Target: polymerase beta nucleotidyltransferase domain-containing protein, from bacteria.

Target sequence: MTMTLSSEKLSRMAAYQERLQREKVDALAIRKGQALEEVQVLVGKFLLADSGITKIILFGSLARDDVSSLDSDIDLAVACSNEHFLALVAIAQDSPFKVDLVELSTADNRIKDAIAREGMVLYEK

Starting nanobody, numbered sequentially along the chain: QVQLQESGGGLVQPGGSLRLSCIASGRTFSIFIMGWFRQVPGKERTFVSGIMWVNGNTYYVNSVKGRFTISRDRAKNTVYLQMNSLKPEDTAVYYCAALLLGELTQYWGQGTQVTVSS

Predicted structure:
């Protein structure tokens, strides 16, 4: 069929594409909100497990407000002693989200630079 | 209480492989998570990899992903670190660590030296 797109058919096609885009945006916003709620839960659990924590920083796509996938990681850096770090790893592993946990003082320079550019301080003693 | 004994360290060339082992004894029925840390002289110990004891879920720092594999044998109370594609930057004393259920402070082994040098 040649494209005899009436203005009505073109309008329906455009409306459908707009609805799909709005649904995607809404789903990502819900996912971002759930991730930020989980971040608050993780901060609380970390502080209960390790009273020696001096700083917790959110970085990565969630800190940049750049969540483009429903599978986006939670990226957290902590300044702590290493006497409780396995407890923090266990907490991160139990999360329904994929959590990447980094010890701040021993992070490589690439990660330290990313934290400096975009990091959001969630806790500081 | 748990006691940890590492073995398997040594001298290898860049690109080589080593397999570390850590045998736990004592209250091993309470092991919750085990892992590996490493330490370069004059610096703090840094986390390398961990494994949840029962379900076997693993975690790695980015610098070792794809090169190191942590595993465990629950019947032998042993955790392993298979280290492949070794680089001079991996040179360190490697320490085994264990966290027991209901505790917050991990137990440490005595360490095993890994040296990667041409």
């Amino acid at each position: 069929m040649t494209m005899t797109l009436s203005s009505e058919k073109l309008s329906r096609m455009a409306a459908y594409q707009e609805r799909l885009q709005r649904e995607k945006v809404d789903a990502l916003a819900i996912r971002k909100g759930q991730a930020l709620e989980e971040v608050q839960v993780l901060v609380g659990k970390f502080l209960l497990a390790d009273s020696g924590i001096t700083k917790i920083i959110l970085f990565g796509s969630l800190a940049r407000d750049d969540v483009s996938s429903l599978d986006s990681d939670i990226d957290l850096a902590v300044a702590c002693s290493n006497e409780h770090f396995l407890a923090l790893v266990a907490i991160a592993q139990d999360s329904p989200f994929k959590v990447d946990l980094v010890e701040l003082s021993t992070a490589d320079n690439r990660i330290k630079d990313a934290i400096a550019r975009e990091g959001m301080v969630l806790y500081e003693k | 209480q748990v006691q940890l004994q590492e073995s398997g360290g040594g001298l290898v060339q860049p690109g080589g492989s080593l397999r570390l082992s850590c045998i736990a004894s004592g209250r091993t029925f309470s092991i919750f998570i085990m892992g590996w840390f490493r330490q370069v002289p004059g610096k703090e110990r840094t986390f390398v990899s961990g494994i949840m004891w029962v379900n076997g879920n693993t975690y790695y720092v980015n610098s070792v992903k794809g090169r190191f594999t942590i595993s465990r044998d629950r019947a032998k109370n042993t955790v392993y670190l298979q280290m492949n594609s070794l680089k001079p930057e991996d040179t360190a004393v490697y320490y085994c660590a264990a966290l027991l259920l209901g505790e917050l402070t991990q137990y440490w082994g005595q360490g095993t030296q890994v040296t990667v040098s041409s």

All structures and effects described here come from computational predictions assessed at the binding interface, and none has been measured.

## Variant 1

Ile33 to His with Leu104 to Ile, versus the starting design as template: predicted binding is much weaker. In the template, Ile33 of CDR1 packs against the target's Leu86, Val89 and Ala90, while Leu104 of CDR3 meets its Ala49 and forms a backbone hydrogen bond to its His84. The variant cannot be placed reliably, but polar histidine may suit that nonpolar patch poorly.

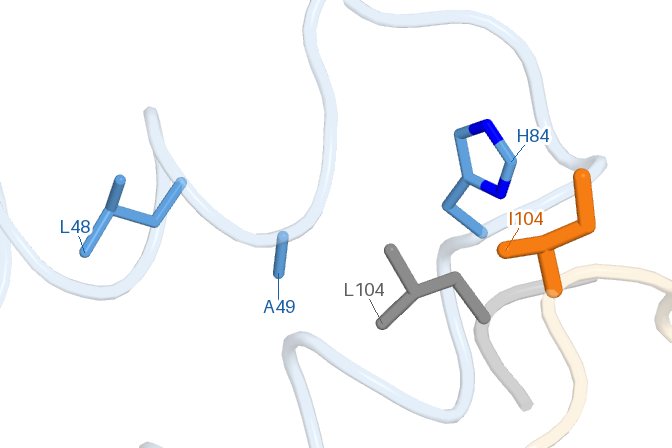
Leu104 to Ile on the template's pose, near target Leu48, Ala49 and His84, with the old side chain gray, the new one orange and the target blue. Each close-up shows one of several predicted models, with close polar atoms joined by dashes; the text counts only contacts that most of the models share.

## Variant 2

Phe32 to Ile with Gly35 to Ile, both in CDR1, is expected to lower affinity sharply. Phe32 rests on the target's Ala90, and Gly35 only grazes its Leu86. No dependable binding geometry emerges, possibly because isoleucine crowds a site that previously held no side chain.

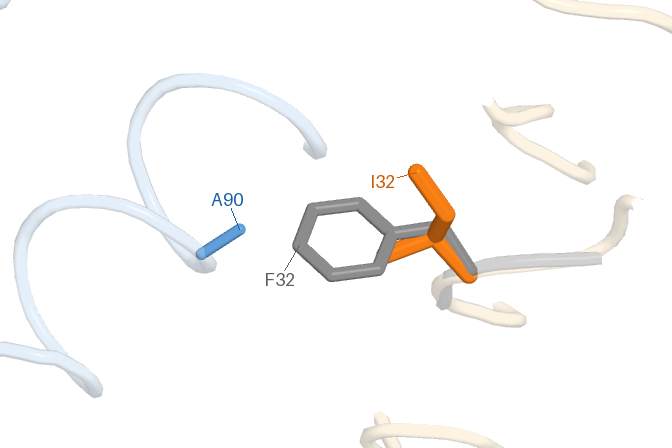
Phe32 to Ile on the template's pose, beside target Ala90.

## Variant 3

With Leu99 to Met and Thr105 to Ile in CDR3, the binder is predicted to fall far short of the template. Leu99 lies against the target's Leu86 and Ala87, and Thr105 brushes its Glu83 and His84. The variant's placement is uncertain, and the original contacts do not explain so large a loss.

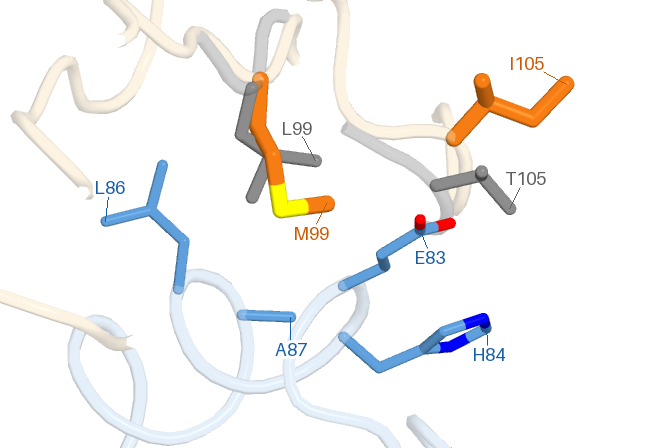
Leu99 to Met and Thr105 to Ile, with target Glu83, His84, Leu86 and Ala87.

## Variant 4

Predicted binding with Gly35 to Ala in CDR1 and Ala98 to Asp in CDR3 worsens greatly. Both original residues sit at the edge of contact with the target's Leu86. The variant has no well-defined pose; added bulk or a charge beside this leucine could be responsible.

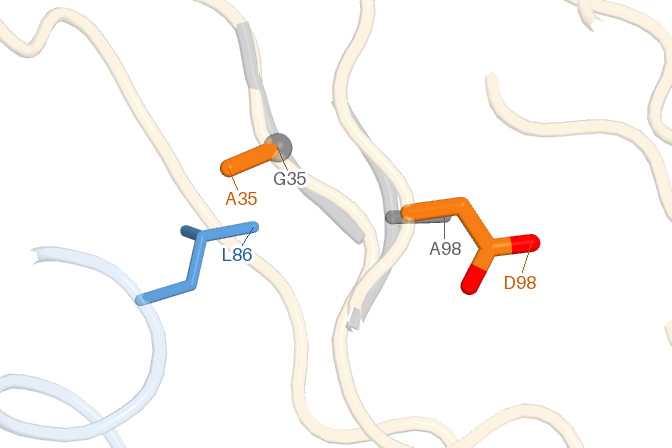
Gly35 to Ala and Ala98 to Asp on the template's pose, near target Leu86.

## Variant 5

Incorporating Met52 to Ile and Leu104 to Val is predicted to reduce affinity greatly. Met52 of CDR2 spans the target's Ala90 and Gln93, and Leu104 reaches its Ala49. Both replacements are shorter and branch near the backbone, which might compromise that packing, although the new complex is too uncertain to show it.

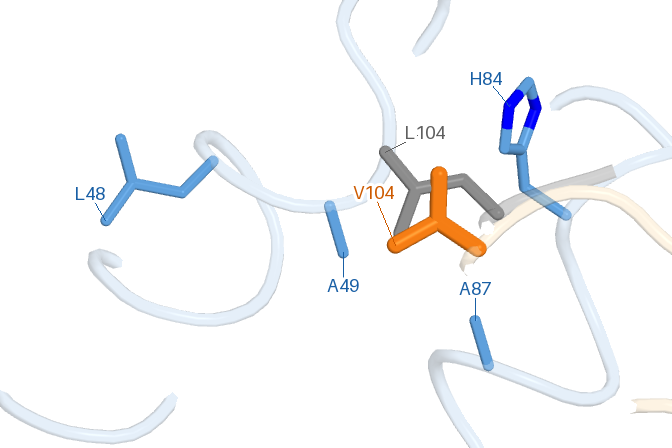
Leu104 to Val, with target Leu48, Ala49, His84 and Ala87.

## Variant 6

With Ala97 to Lys and Leu99 to Phe in CDR3, the modelled complex seems far more loosely bound. Ala97 lies just within reach of the target's Leu86, which Leu99 contacts along with Ala87. No reliable arrangement is found, perhaps because a long charged chain and an aromatic ring overfill the space around that leucine.

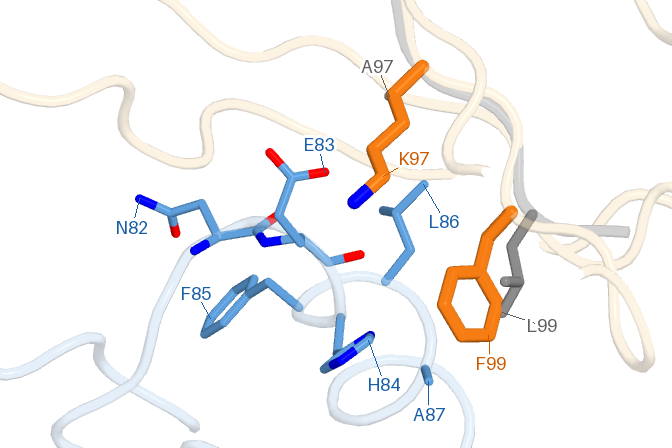
Leu99 to Phe and Ala97 to Lys on the template's pose, along target Asn82 to Ala87.

## Variant 7

Asn57 to Ile with Tyr59 to Arg, both in CDR2, versus the template: predicted binding is much weaker. Asn57 hardly meets the target's Gln93, but Tyr59 packs against its Val89 and Leu101 and hydrogen-bonds to the Leu101 backbone. The variant's orientation is unresolved. Arginine can donate hydrogen bonds but is probably a poor substitute for the ring between these nonpolar residues.

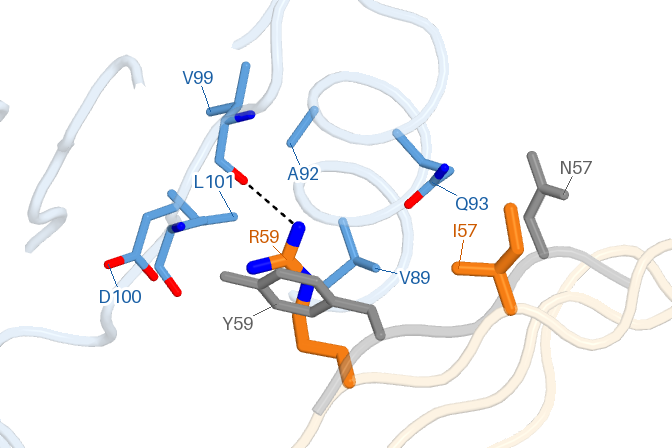
Tyr59 to Arg and Asn57 to Ile, with target Val89, Gln93, Asp100 and Leu101.

## Variant 8

Ala97 to Leu with Thr105 to Ile in the binder is expected to lower affinity substantially. The original residues make only marginal contact, Ala97 with the target's Leu86 and Thr105 with its Glu83 and His84. The variant does not dock convincingly. Both replacements of Ala97 are larger, suggesting limited room, though Thr105 to Ile also features in the poor result of variant 3.

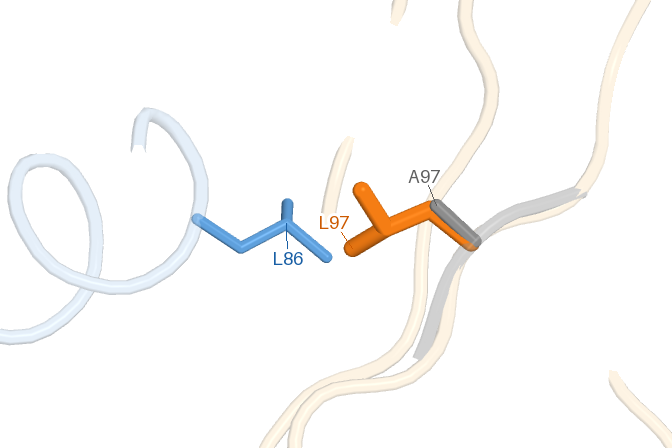
Ala97 to Leu on the template's pose, near target Leu86.

## Variant 9

With Phe29 to Ser and Leu104 to Val in place, the binder is predicted to outperform the template. Position 29 in CDR1 has no persistent target contact before or after. Val104 keeps the backbone hydrogen bond to the target's His84 and packs against that residue instead of Ala49.

The shorter side chain may fit more snugly, but an indirect effect of Ser29 is also possible. Valine is evidently compatible with this site, which casts suspicion on Met52 to Ile in variant 5. Both mutations carry forward into the new template.

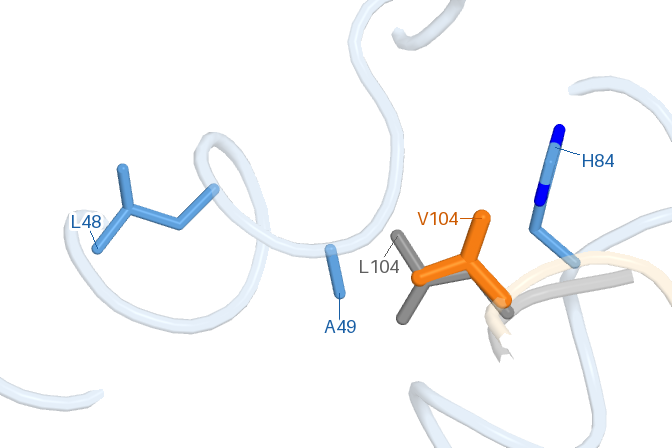
Leu104 to Val, with target Leu48, Ala49 and His84.

## Variant 10

Predicted binding with Phe32 to Val and Gly35 to Met worsens markedly. The ring that meets the target's Ala90 is removed, and a long side chain is added near its Leu86. The binder's position becomes uncertain, as in the earlier variants replacing Gly35, consistent with a lack of space there.

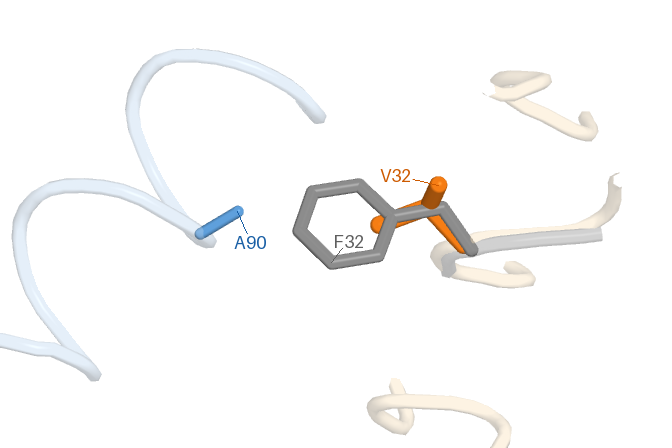
Phe32 to Val on the template's pose, beside target Ala90.

## Variant 11

Incorporating Phe32 to Lys and Gln106 to Asn is predicted to boost affinity. Lys32 preserves the packing on the target's Ala90 and adds a salt bridge to its Asp94, a pairing suited to lysine's hydrocarbon stem and charged tip. In CDR3, Gln106 hydrogen-bonds to the target backbone at Asn82, Glu83, Phe85 and Leu86 and packs on Glu83 and Leu86. The shorter Asn106 retains only a hydrogen bond to the Glu83 backbone and the Leu86 packing.

Elsewhere, the binder's Glu44 gains a hydrogen bond to Asn82, Ile33 gains contact with Ala90, and Val104 reaches Ala49. Its Phe37 leaves Asn82 and Phe85, and Leu99 leaves Leu86. The salt bridge is a plausible contributor, but neither mutation is tested alone. Both enter the template.

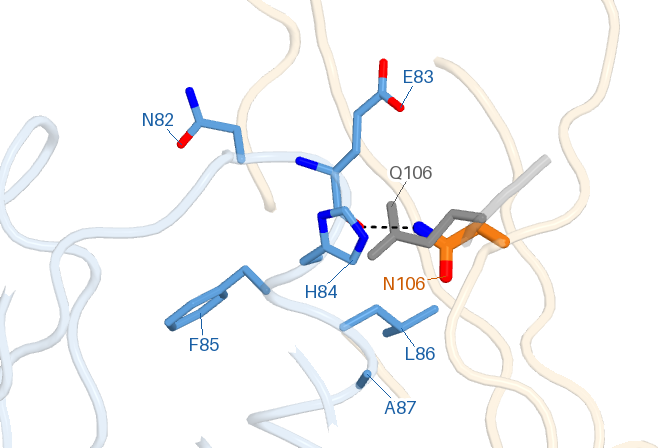
Gln106 to Asn, alongside target Asn82 to Ala87.

## Variant 12

With Lys32 to Met and Leu99 to Asn, the modelled complex seems about as tightly bound as the template. Met32 loses both the target's Ala90 and the Asp94 salt bridge, while Asn99 keeps Ala87 and adds Leu86. The binder's Tyr59 gains packing on Gln93, and Val104 on Asp50 and His84. Either these gains compensate or the salt bridge contributes little. The template is retained.

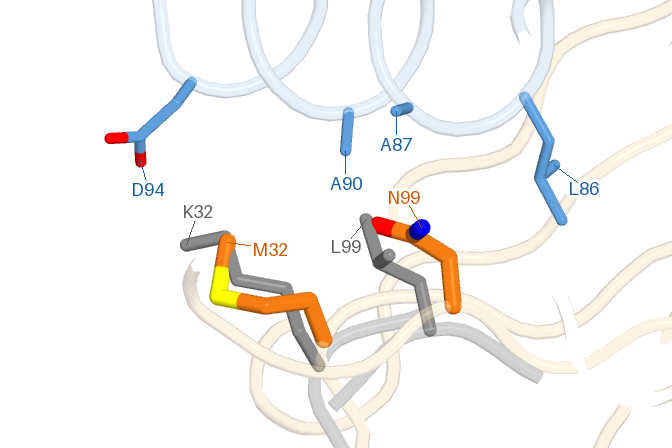
Leu99 to Asn and Lys32 to Met, with target Leu86, Ala87, Ala90 and Asp94.

## Variant 13

Met52 to Val with Val104 to Ser, versus the template: predicted binding is much weaker. Val52 still meets the target's Gln93 but misses Ala90, and Ser104 trades packing on Ala49 for glancing contacts. The binder's Phe47 loses Val89, and Tyr59 gives up hydrogen bonds to Asp100 and the Leu101 backbone. Asn57 and Tyr59 now hydrogen-bond to Gln93, which apparently cannot offset those losses.

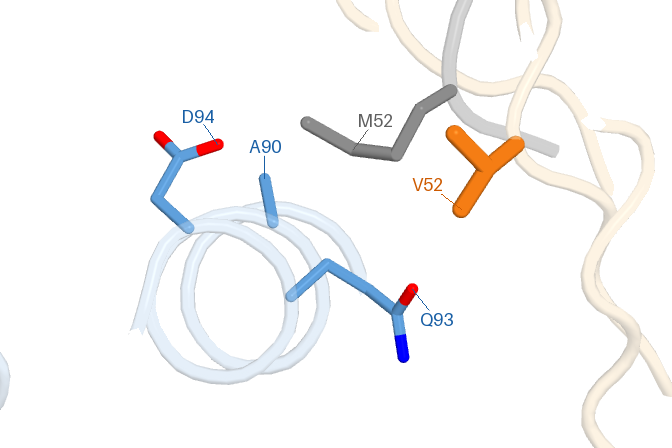
Met52 to Val, with target Ala90, Gln93 and Asp94.

## Variant 14

Lys32 to Tyr with Met52 to Ile in the binder is expected to lower affinity greatly. Tyr32 stays on the target's Ala90 but replaces the Asp94 salt bridge with a hydrogen bond. Ile52, like valine, keeps Gln93 and loses Ala90, suggesting that methionine's reach matters. The binder's Glu44 and Asn106 also lose their hydrogen bonds to Asn82 and Glu83, and Val104 shifts from Ala49 to His84, while Phe37 and Leu99 recover some packing.

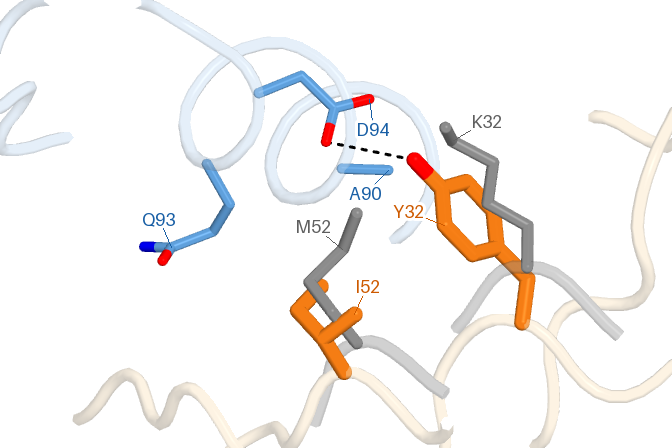
Lys32 to Tyr and Met52 to Ile, with target Ala90, Gln93 and Asp94.

## Variant 15

With Ile33 to Lys and Tyr59 to Met in place, the binder is predicted to underperform the template by a wide margin. No trustworthy pose is obtained. Lysine brings charge to the target's Leu86, Val89 and Ala90, and methionine lacks both the ring and the hydroxyl with which Tyr59 engages Val89, Asp100 and Leu101. Either change could be damaging.

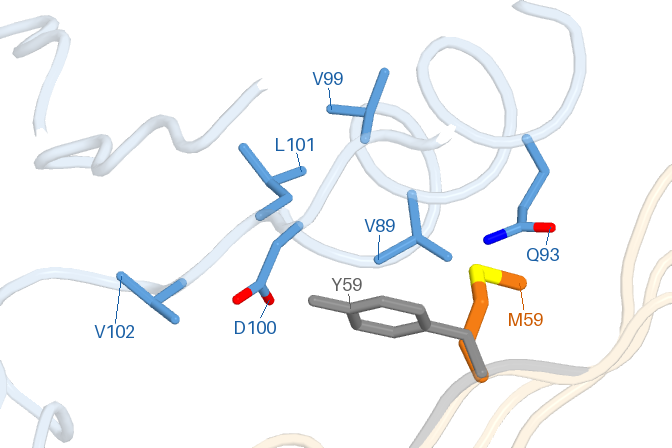
Tyr59 to Met on the template's pose, with target Val89, Gln93 and Val99 to Val102.

## Variant 16

Predicted binding with Lys32 to Ser and Leu99 to Trp worsens sharply, and the variant's placement is unclear. Serine is too short to reproduce lysine's contacts with the target's Ala90 and Asp94. Since variant 12 tolerates losing those, crowding by tryptophan against the target's Ala87 may be the larger problem.

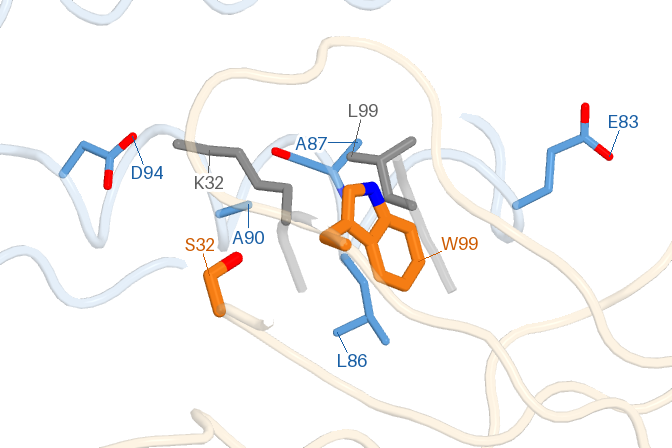
Leu99 to Trp and Lys32 to Ser, with target Glu83, Leu86, Ala87, Ala90 and Asp94.

## Variant 17

Incorporating Ile33 to Val and Met52 to His is predicted to reduce affinity. Val33 holds the target's Leu86 and Ala90 but no longer reaches Val89. His52 keeps Gln93 and gains a hydrogen bond to Asp94, yet loses Ala90. The new polar contact seems insufficient to repay the lost nonpolar packing.

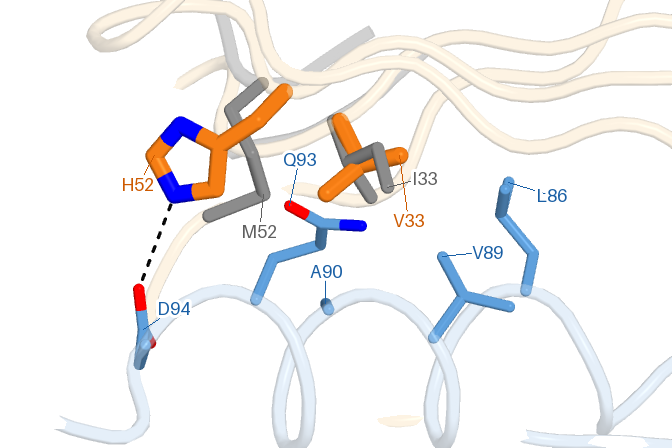
Ile33 to Val and Met52 to His, with target Leu86, Val89, Ala90, Gln93 and Asp94.

## Variant 18

With Gly35 to Thr and Asn106 to Asp, the modelled complex seems far more loosely bound, and its geometry is unreliable. Threonine adds bulk near the target's Leu86. Aspartate lacks the amide donor with which Asn106 probably bonds to the target's Glu83 backbone, and its charge may be repelled by that glutamate.

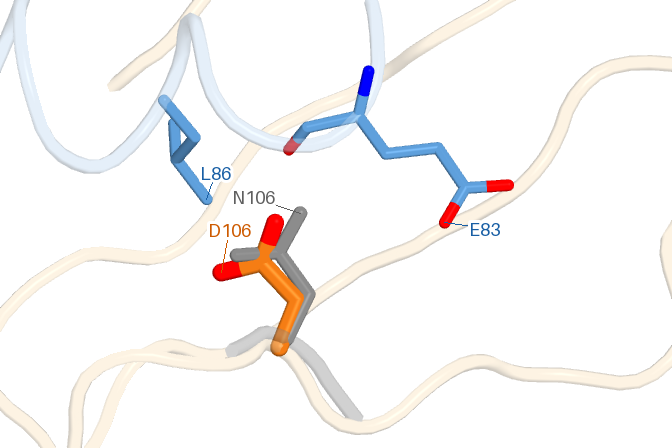
Asn106 to Asp on the template's pose, with target Glu83 and Leu86.

## Final design and target preferences

The best design is variant 11, which carries Phe29 to Ser, Phe32 to Lys, Leu104 to Val and Gln106 to Asn. It has a confidently modelled interface and is predicted to bind far better than the starting nanobody.

Final sequence: QVQLQESGGGLVQPGGSLRLSCIASGRTSSIKIMGWFRQVPGKERTFVSGIMWVNGNTYYVNSVKGRFTISRDRAKNTVYLQMNSLKPEDTAVYYCAALLLGEVTNYWGQGTQVTVSS

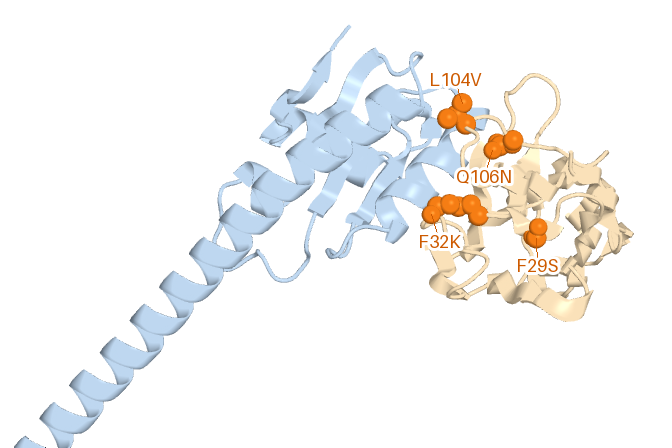
The final complex, with the target pale blue, the binder pale orange and side chains that differ from the start shown as orange spheres.

Because all mutations come in pairs, preferences at single positions are inferences. The predictions favor nonpolar coverage of the target's helical face at Phe85, Leu86, Val89 and Ala90, supplied by the binder's Ile33, framework Phe37 and Phe47, and a long, flexible Met52. They also favor Tyr59, whose ring and hydroxyl link that face to the target's strand at Asp100 and Leu101.

Around this core, the favored binder has a compact nonpolar Val104 near the target's Ala49 and a neutral amide at position 106 for the Glu83 backbone. Framework Glu44, Arg45 and Trp108 engage the target's Asn82 and Glu83. Lys32 complements the target's Asp94, although that salt bridge appears replaceable.

The predictions disfavor any side chain at binder position 35, enlargement of Ala97 or Ala98, isoleucine at 105, and residues longer or bulkier than leucine at 99. They likewise argue against polar or shorter residues at 33, replacement of Met52 or Tyr59, and negative charge at 106.